Target, a DNA-directed DNA polymerase sequence from Desulfotomaculum copahuensis: MIPMPSTHDILLCDLDAFFASVEQRDHPEYHGKPVIVGVRPDERGVVATCSYEARRYGIRSAMPMSRAVRLCPDAVFLPVDLARYRQVSAHVFAVYARFAAQIEPVSIDEAYIAVPPGKGVETAREIREEVRRELRRSFPPA

Starting minibinder, 78 residues: DLAEIVGKGEGINIYYYTYENLYKVLMKYIKTGKKEHRKEAKKLLKKLEKYAREYKSFKYFVSVVKEFRKFMKKVEAQ

Predicted structure:
């Protein structure tokens, strides 16, 4: 085995609050609101993701949904729509592919990519800008 | 430095990691034998090892750390 190319830098790209951000992009009425994606409020289970607004109430991924309901009863509670999130993720990974020499996917919302050295910070900023644009355009056509 | 956070929030966090400087410093040490390059390489390797412990999920990064650790041992043993 050869070591990772000594001439390539590594970016860890982590889509933060991913499911909730997709829901907020697809439903503009949820902008600025605490959004919690997971099981229903009356079911056993956990928060899958939550929006930044929900984090202000101390809500986090993997938290029991019953606790999230107590912390923010007026939040928007949504089920996981994995098929839709996979479609958005594929668009994001297509962005990574335009910059990366190599991609190592970890999950629907996380990947390591190898990029040319010396421009790693600049490349990361370009990727970040392109992904931000893509996430803002995740609305499916009506 | 070997790592930095390029940005957080607004849908994506990106963490930037490079081992290019460690490689360059090690090559200088091999070519020159100078202690200053060895000391610098050890410092950079320590930082890289710290990040590898914190972010074990990217196996590509962990394998690179292992290769540099092995290489450093060989250089020191002469």
């Amino acid at each position: 085995m050869i070591p990772m190319p000594s001439t390539h830098d590594i970016l860890l790209c982590d889509l933060d609050a991913f499911f909730a951000s997709v829901e907020q992009r697809d439903h503009p009425e949820y902008h600025g609101k605490p959004v919690i994606v997971g099981v229903r409020p009356d079911e056993r289970g956990v928060v899958a993701t939550c929006s930044y607004e929900a984090r202000r109430y101390g809500i986090r991924s993997a938290m029991p949904m019953s606790r999230a309901v107590r912390l923010c009863p007026d939040a928007v509670f949504l089920p996981v729509d994995l098929a839709r999130y996979r479609q958005v993720s594929a668009h994001v990974f297509a962005v990574y592919a335009r910059f990366a020499a190599q991609i190592e996917p970890v999950s629907i919302d996380e990947a390591y990519i190898a990029v040319p050295p010396g421009k790693g910070v600049e490349t990361a900023r370009e990727i970040r800008e392109e992904v931000r644009r893509e996430l803002r355009r995740s609305f499916p056509p009506a | 430095d070997l790592a930095e956070i390029v940005g957080k929030g607004e849908g994506i966090n990106i963490y930037y990691y490079t081992y290019e400087n460690l490689y360059k410093v090690l090559m200088k040490y091999i070519k020159t034998g100078k202690k200053e390059h060895r000391k610098e390489a050890k410092k950079l390797l320590k930082k890289l090892e710290k990040y590898a412990r914190e972010y074990k999920s990217f196996k590509y990064f962990v394998s690179v750390v292992k290769e540099f650790r092995k290489f450093m041992k060989k250089v020191e043993a002469q």

The site centers on an exposed target strand, D9 to L15, which the binder's strand, I12 to Y17, joins through backbone hydrogen bonds. Binder side chains reach the target helix carrying A124, R128 and V131, while binder helix 3 lies near target Y112. Every structure and binding outcome here is predicted, not measured. Each mutant is made from the template, the best design so far, and compared with it.

## Mutant 1

E10->S/F61->M edits a loop glutamate salt-bridged to target R132 and a helix 3 residue with no steady contact. If tested, it should come out about level with the template, which stays. The bridge disappears and M61 reaches target I10, so either the changes offset each other or neither matters much.

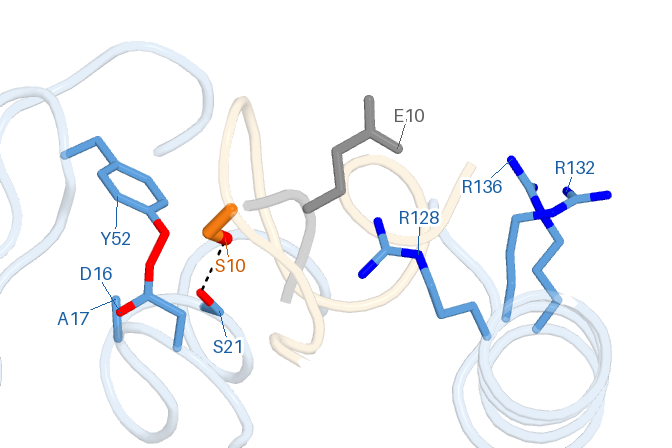
E10->S near target Y52 and R132, with the old side chain gray, the new one orange and target residues blue. Only one of the repeated predictions is pictured each time, with dashes for its possible hydrogen bonds; the text counts only contacts that most of the models share.

## Mutant 2

E10->D/Y19->R/E20->I shortens that glutamate and edits helix 1, where Y19 rests on target P5 and S6 and E20 grazes target D9. The binder is predicted to hold the target less firmly. No reliable pose emerges, leaving the cause open.

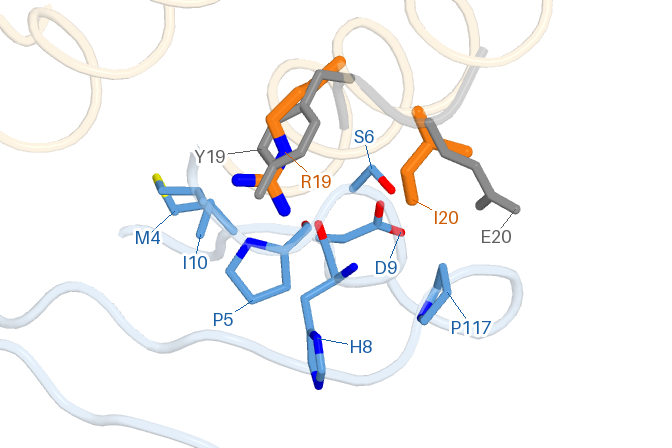
Y19->R/E20->I laid onto the template's pose, near target P5, S6 and D9.

## Mutant 3

G9->V/V64->F replaces a glycine whose backbone hydrogen-bonds to target R128 and a helix 3 valine without steady contact. The mutant is modelled as a poorer binder. Its placement is uncertain; branched valine may restrict a turn that glycine allows.

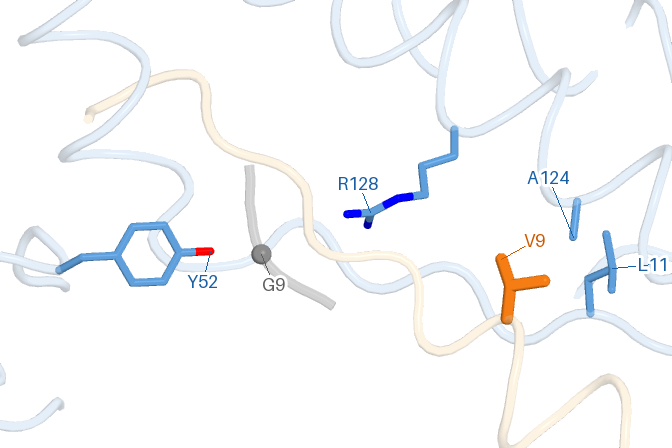
G9->V laid onto the template's pose, near target Y52 and R128.

## Mutant 4

I12->L/Y16->V edits the strand. I12 sits against target L15, R128 and V131, while Y16 hydrogen-bonds to target D9 and covers L11, G120 and V121. The predicted effect is stronger binding, and both edits enter the template. L12 adds target C13, and V16 keeps the nonpolar contacts without the hydrogen bond. Valine's preference for strands may help.

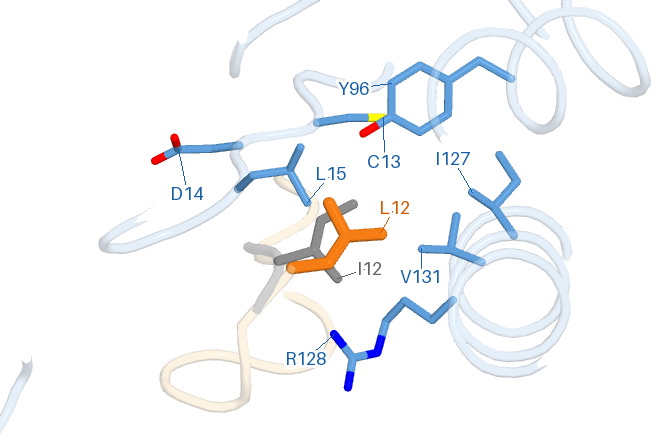
I12->L among target C13, L15, R128 and V131.

## Mutant 5

L12->I/N13->S/K24->N restores isoleucine in the target's L15 and V131 pocket, changes a residue backbone-paired with target D14, and replaces a noncontacting helix 1 lysine. It should come out ahead, and all three edits carry forward. I12 reaches target Y96, and both its backbone and S13 hydrogen-bond to target D16, plausibly securing this end of the strand.

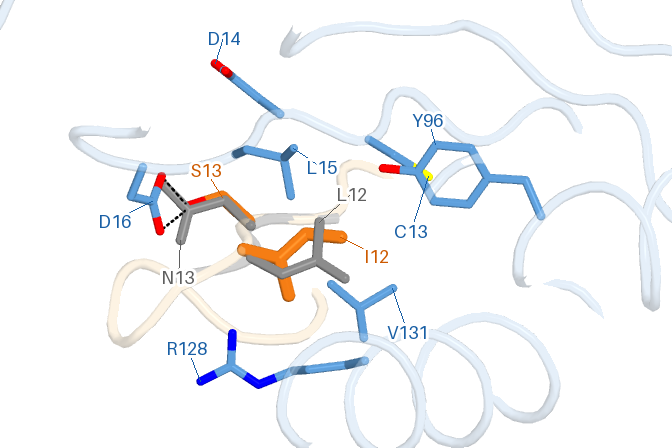
L12->I/N13->S beside target D14, D16 and Y96.

## Mutant 6

E4->D/Y15->H/F58->Y edits a loop residue skimming target V121, a strand residue lying on target L12, and a helix 3 ring now nestled among target I10, Q102, E104 and Y112 to A114. The predicted hold is less firm. D4 meets target V121, but H15 keeps only backbone pairing and Y58 has no steady contact. The added hydroxyl may suit that pocket poorly.

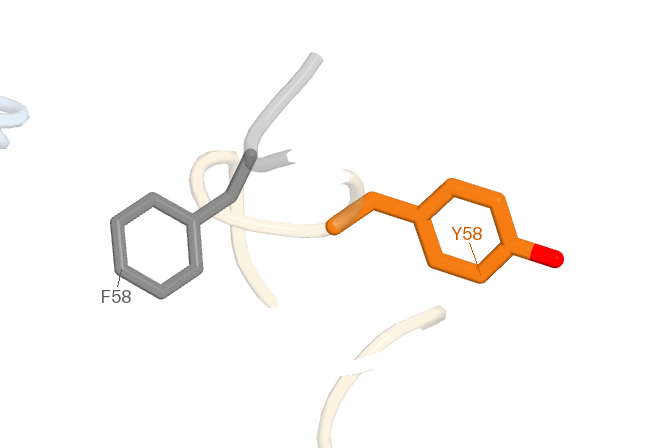
F58->Y, with the template laid onto the new pose and no target residue close enough to draw.

## Mutant 7

I12->L/Y51->L/K74->G alters the residue against target L15, Y96 and V131, plus helical residues brushing target Y112 and I2. The mutant is modelled as a severely compromised binder, with no dependable pose. Leucine worked at position 12 earlier, so suspicion also falls on the lost ring and on glycine loosening helix 3.

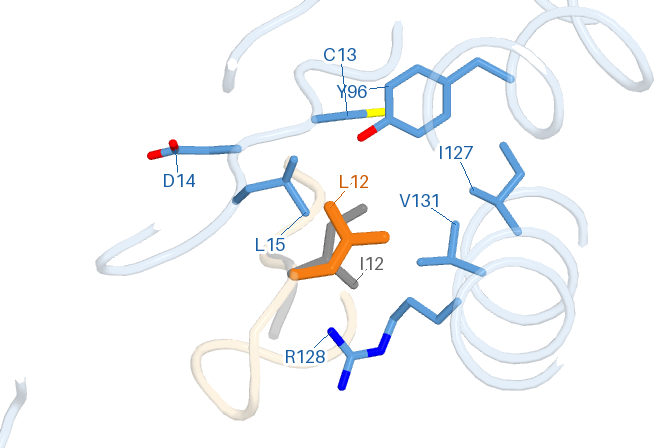
I12->L near target L15, Y96 and V131.

## Mutant 8

K8->E/K59->E/V65->I reverses a loop charge that grazes target D16 and R128 and a helix 3 charge near target Q102, and enlarges a valine without steady contact. The computed effect is much stronger binding, and this becomes the template. In a shifted pose, E8 lies against target Y52 and forms a salt bridge with R55, I65 reaches target I10, and E59 stays peripheral. Charge pairing and fuller packing could both contribute.

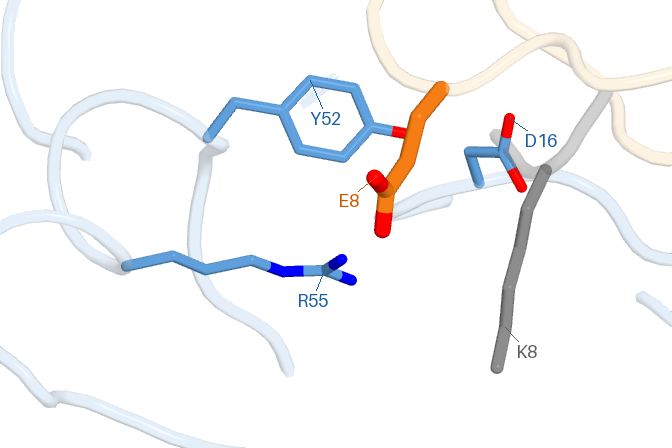
K8->E with target D16, Y52 and R55, the template laid onto the new pose.

## Mutant 9

I12->L/S13->N/V62->T edits the strand residues bonded to target D16 and a helix 3 valine resting on target Y112. If tested, it should fall far behind the template. The pose moves, both bonds to target D16 go, L12 misses target Y96, and the more polar T62 leaves target Y112. These losses probably add up.

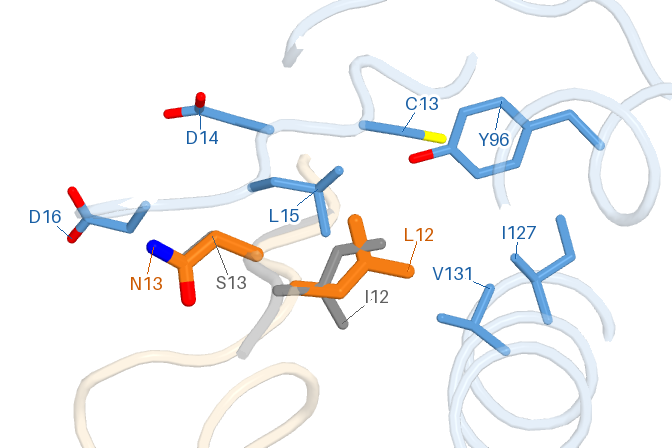
I12->L/S13->N beside target D14, D16 and Y96.

## Mutant 10

L2->I/V6->S/F61->M changes two loop residues with little or no contact and a ring now resting on target I10. The binder is expected to hold far less firmly. It shifts, and M61 leaves target I10 and only brushes Y112. Methionine was tolerated in mutant 1, so the newer pose may need the ring, or the loop edits may be responsible.

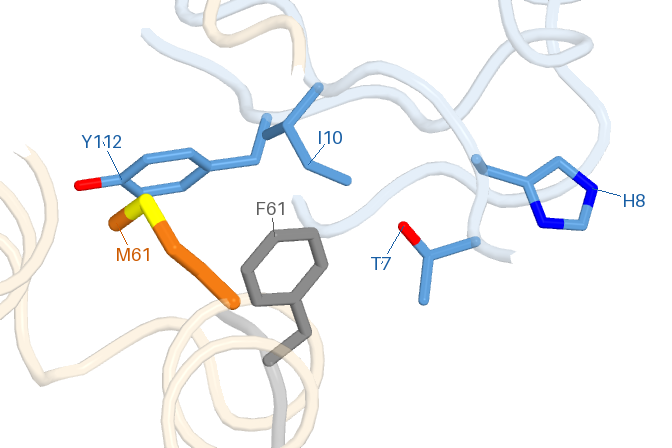
F61->M near target I10 and Y112.

## Mutant 11

E8->R/F58->H replaces the partner of target R55 and the ring in the pocket beside target Y112. The mutant is modelled as a much poorer binder. In the altered pose R8 loses target Y52 and R55, and H58 retains only target E104 and Y112. Charge repulsion and a smaller, polar ring are both plausible causes.

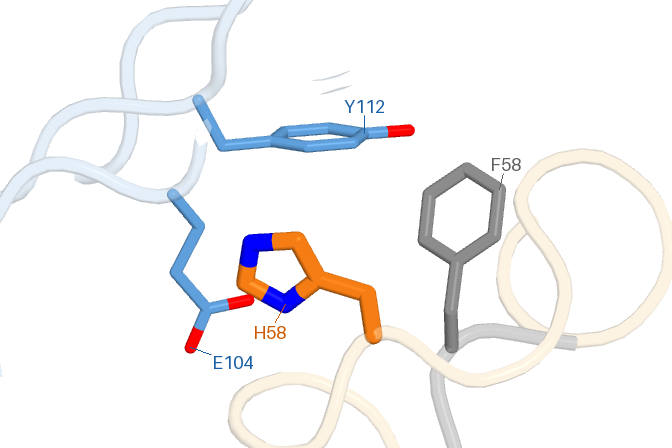
F58->H with target E104 and Y112, the template laid onto the new pose.

## Mutant 12

E8->L/E10->K/A52->D removes the glutamates paired with target R55 and R132 and charges a helix 2 alanine touching target P5. The expected effect is far weaker binding. No credible pose is found, perhaps because the loop no longer complements the arginines.

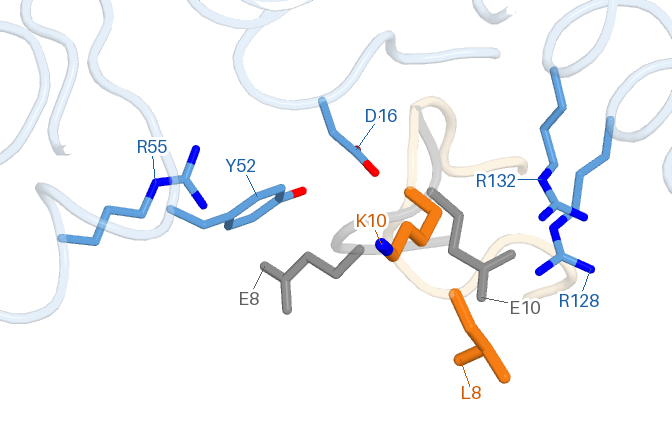
E8->L/E10->K near target Y52, R55 and R132.

## Mutant 13

E8->Q/I14->N/Y15->M neutralizes the partner of target R55 and edits the strand, where I14 nests among target L11, C13, A124, I127 and R128, and Y15 covers target L12. It should finish far behind the template. The pose is unresolved, but burying polar asparagine in that largely nonpolar groove is probably costly.

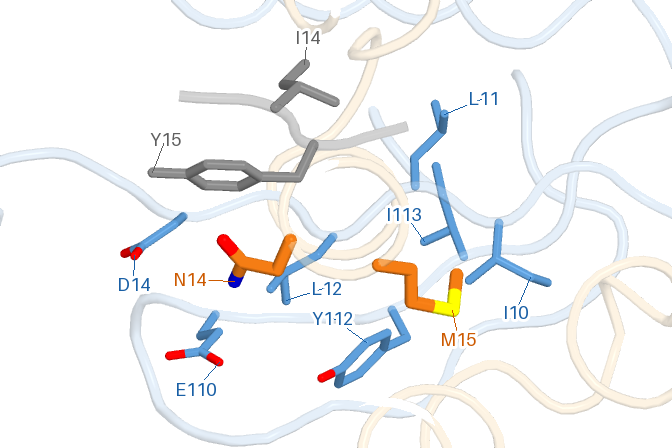
I14->N/Y15->M laid onto the template's pose, near target L11 and L12.

## Mutant 14

Y17->W/F58->Y/F61->M edits a strand residue backbone-paired with target I10 and two rings touching that same residue. The predicted hold is much looser. W17 gains packing against target I10, L12 and Y112, but the pose shifts and Y58 and M61 largely disengage. Tryptophan apparently cannot compensate, and may crowd them.

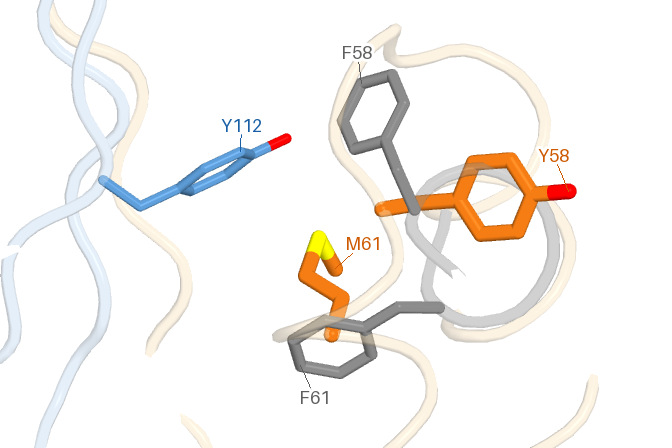
F58->Y/F61->M near target Y112, the template laid onto the new pose.

## Mutant 15

G9->N/G11->S/R69->D replaces glycines whose backbones bond to target Y52 and D16, and a helix 3 arginine lying on target L12. The mutant is modelled as a badly compromised binder. It cannot be placed reliably; the loop may need glycine's flexibility, and aspartate lacks arginine's reach.

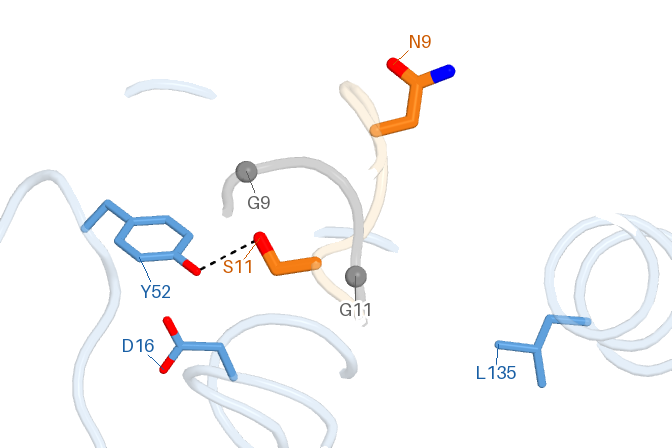
G9->N/G11->S near target D16 and Y52.

## Mutant 16

G11->F/Y17->M/F61->W edits residues backbone-paired with target D16 and I10, and the ring on target I10. The predicted effect is much weaker binding. Yet the pairing survives, F11 adds contacts including target L15, F18 and L135, and W61 bonds to the backbone of target H8. Binder E8 loses target Y52 and binder I12 loses target V131, hinting at crowding, but the contacts do not explain so large a drop.

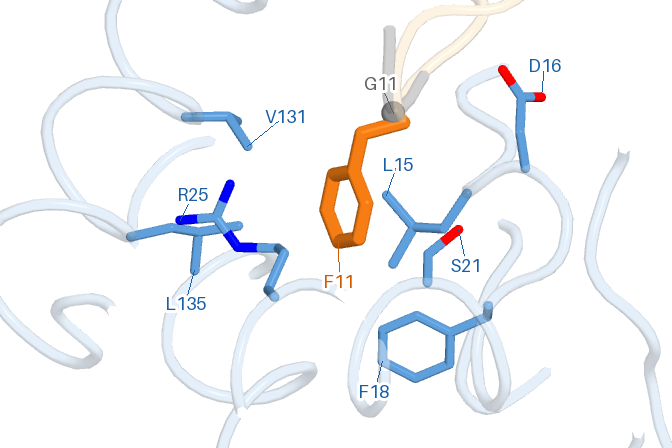
G11->F among target L15, F18, V131 and L135.

## Mutant 17

I5->A/V6->A/E20->S trims residues that lie on target A124, skim R128 and touch M4, respectively. If tested, it should trail the template by far. No trustworthy pose remains, suggesting that these flanking side chains support either docking or the binder's fold.

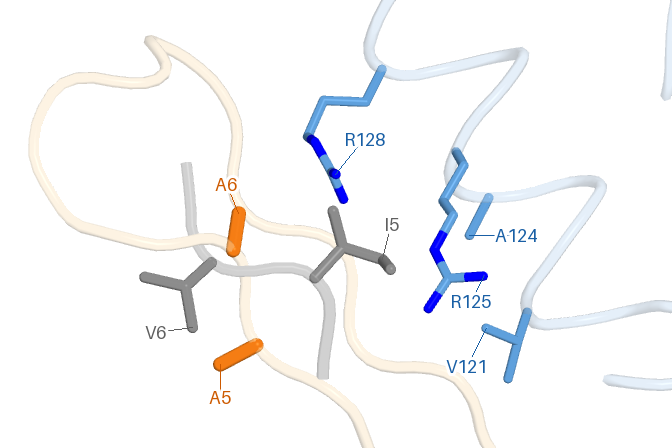
I5->A/V6->A near target A124 and R128.

## Mutant 18

F58->N/I65->A shrinks the ring in the pocket beside target Y112 and the isoleucine on target I10. The binder is predicted to hold far less firmly. The pose shifts, N58 merely grazes target I10 and A65 loses contact, consistent with helix 3 needing nonpolar bulk.

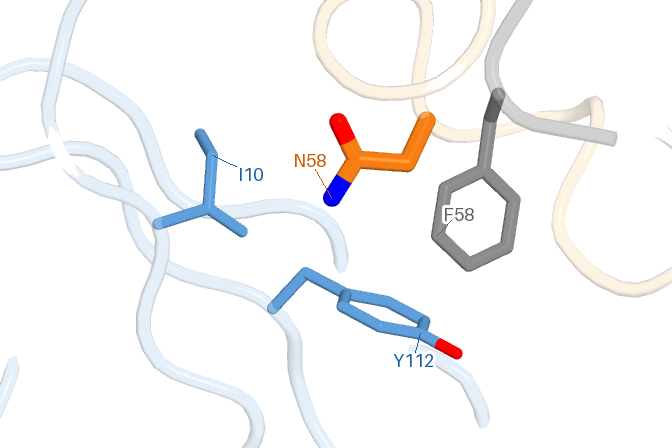
F58->N near target I10 and Y112, the template laid onto the new pose.

## What the target wants

The best design is mutant 8, which carries K8->E/N13->S/Y16->V/K24->N/K59->E/V65->I relative to the start. Its interface is modelled with confidence, and it is predicted to bind far better than the starting design.

Final sequence: DLAEIVGEGEGISIYVYTYENLYNVLMKYIKTGKKEHRKEAKKLLKKLEKYAREYKSFEYFVSVIKEFRKFMKKVEAQ

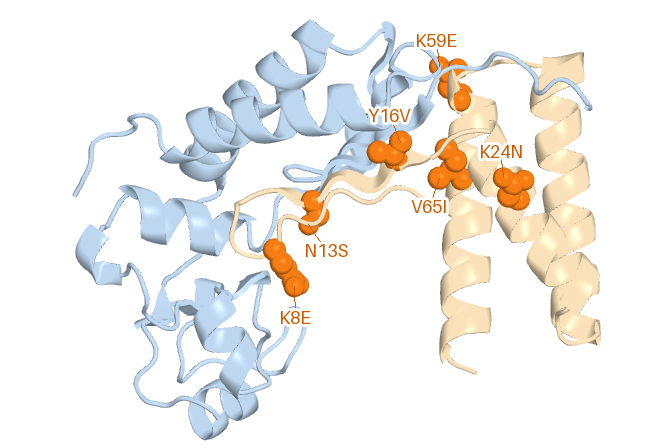
The final complex, target pale blue and binder pale orange, with side chains that differ from the start as orange spheres.

Every mutant combines edits, so preferences at single positions are inferences. The predictions favor a binder strand paired with target I10, L12 and D14, with branched nonpolar I12, I14 and V16 facing the target helix, Y15 covering target L12, and small, polar S13 bonding to target D16. In the preceding loop, they favor I5 against target A124, glycines at 9 and 11, and acidic E8 and E10 opposite target R55 and R132, though E10 could be spared in the starting pose.

On helix 3, they favor F58 in the pocket by target Y112, F61 and I65 on target I10, and V62 on target Y112. They argue against tyrosine, histidine or asparagine at binder position 58, a polar residue at 14, positive charge at 8 or 10, and added bulk that gains contacts while disturbing those already in place.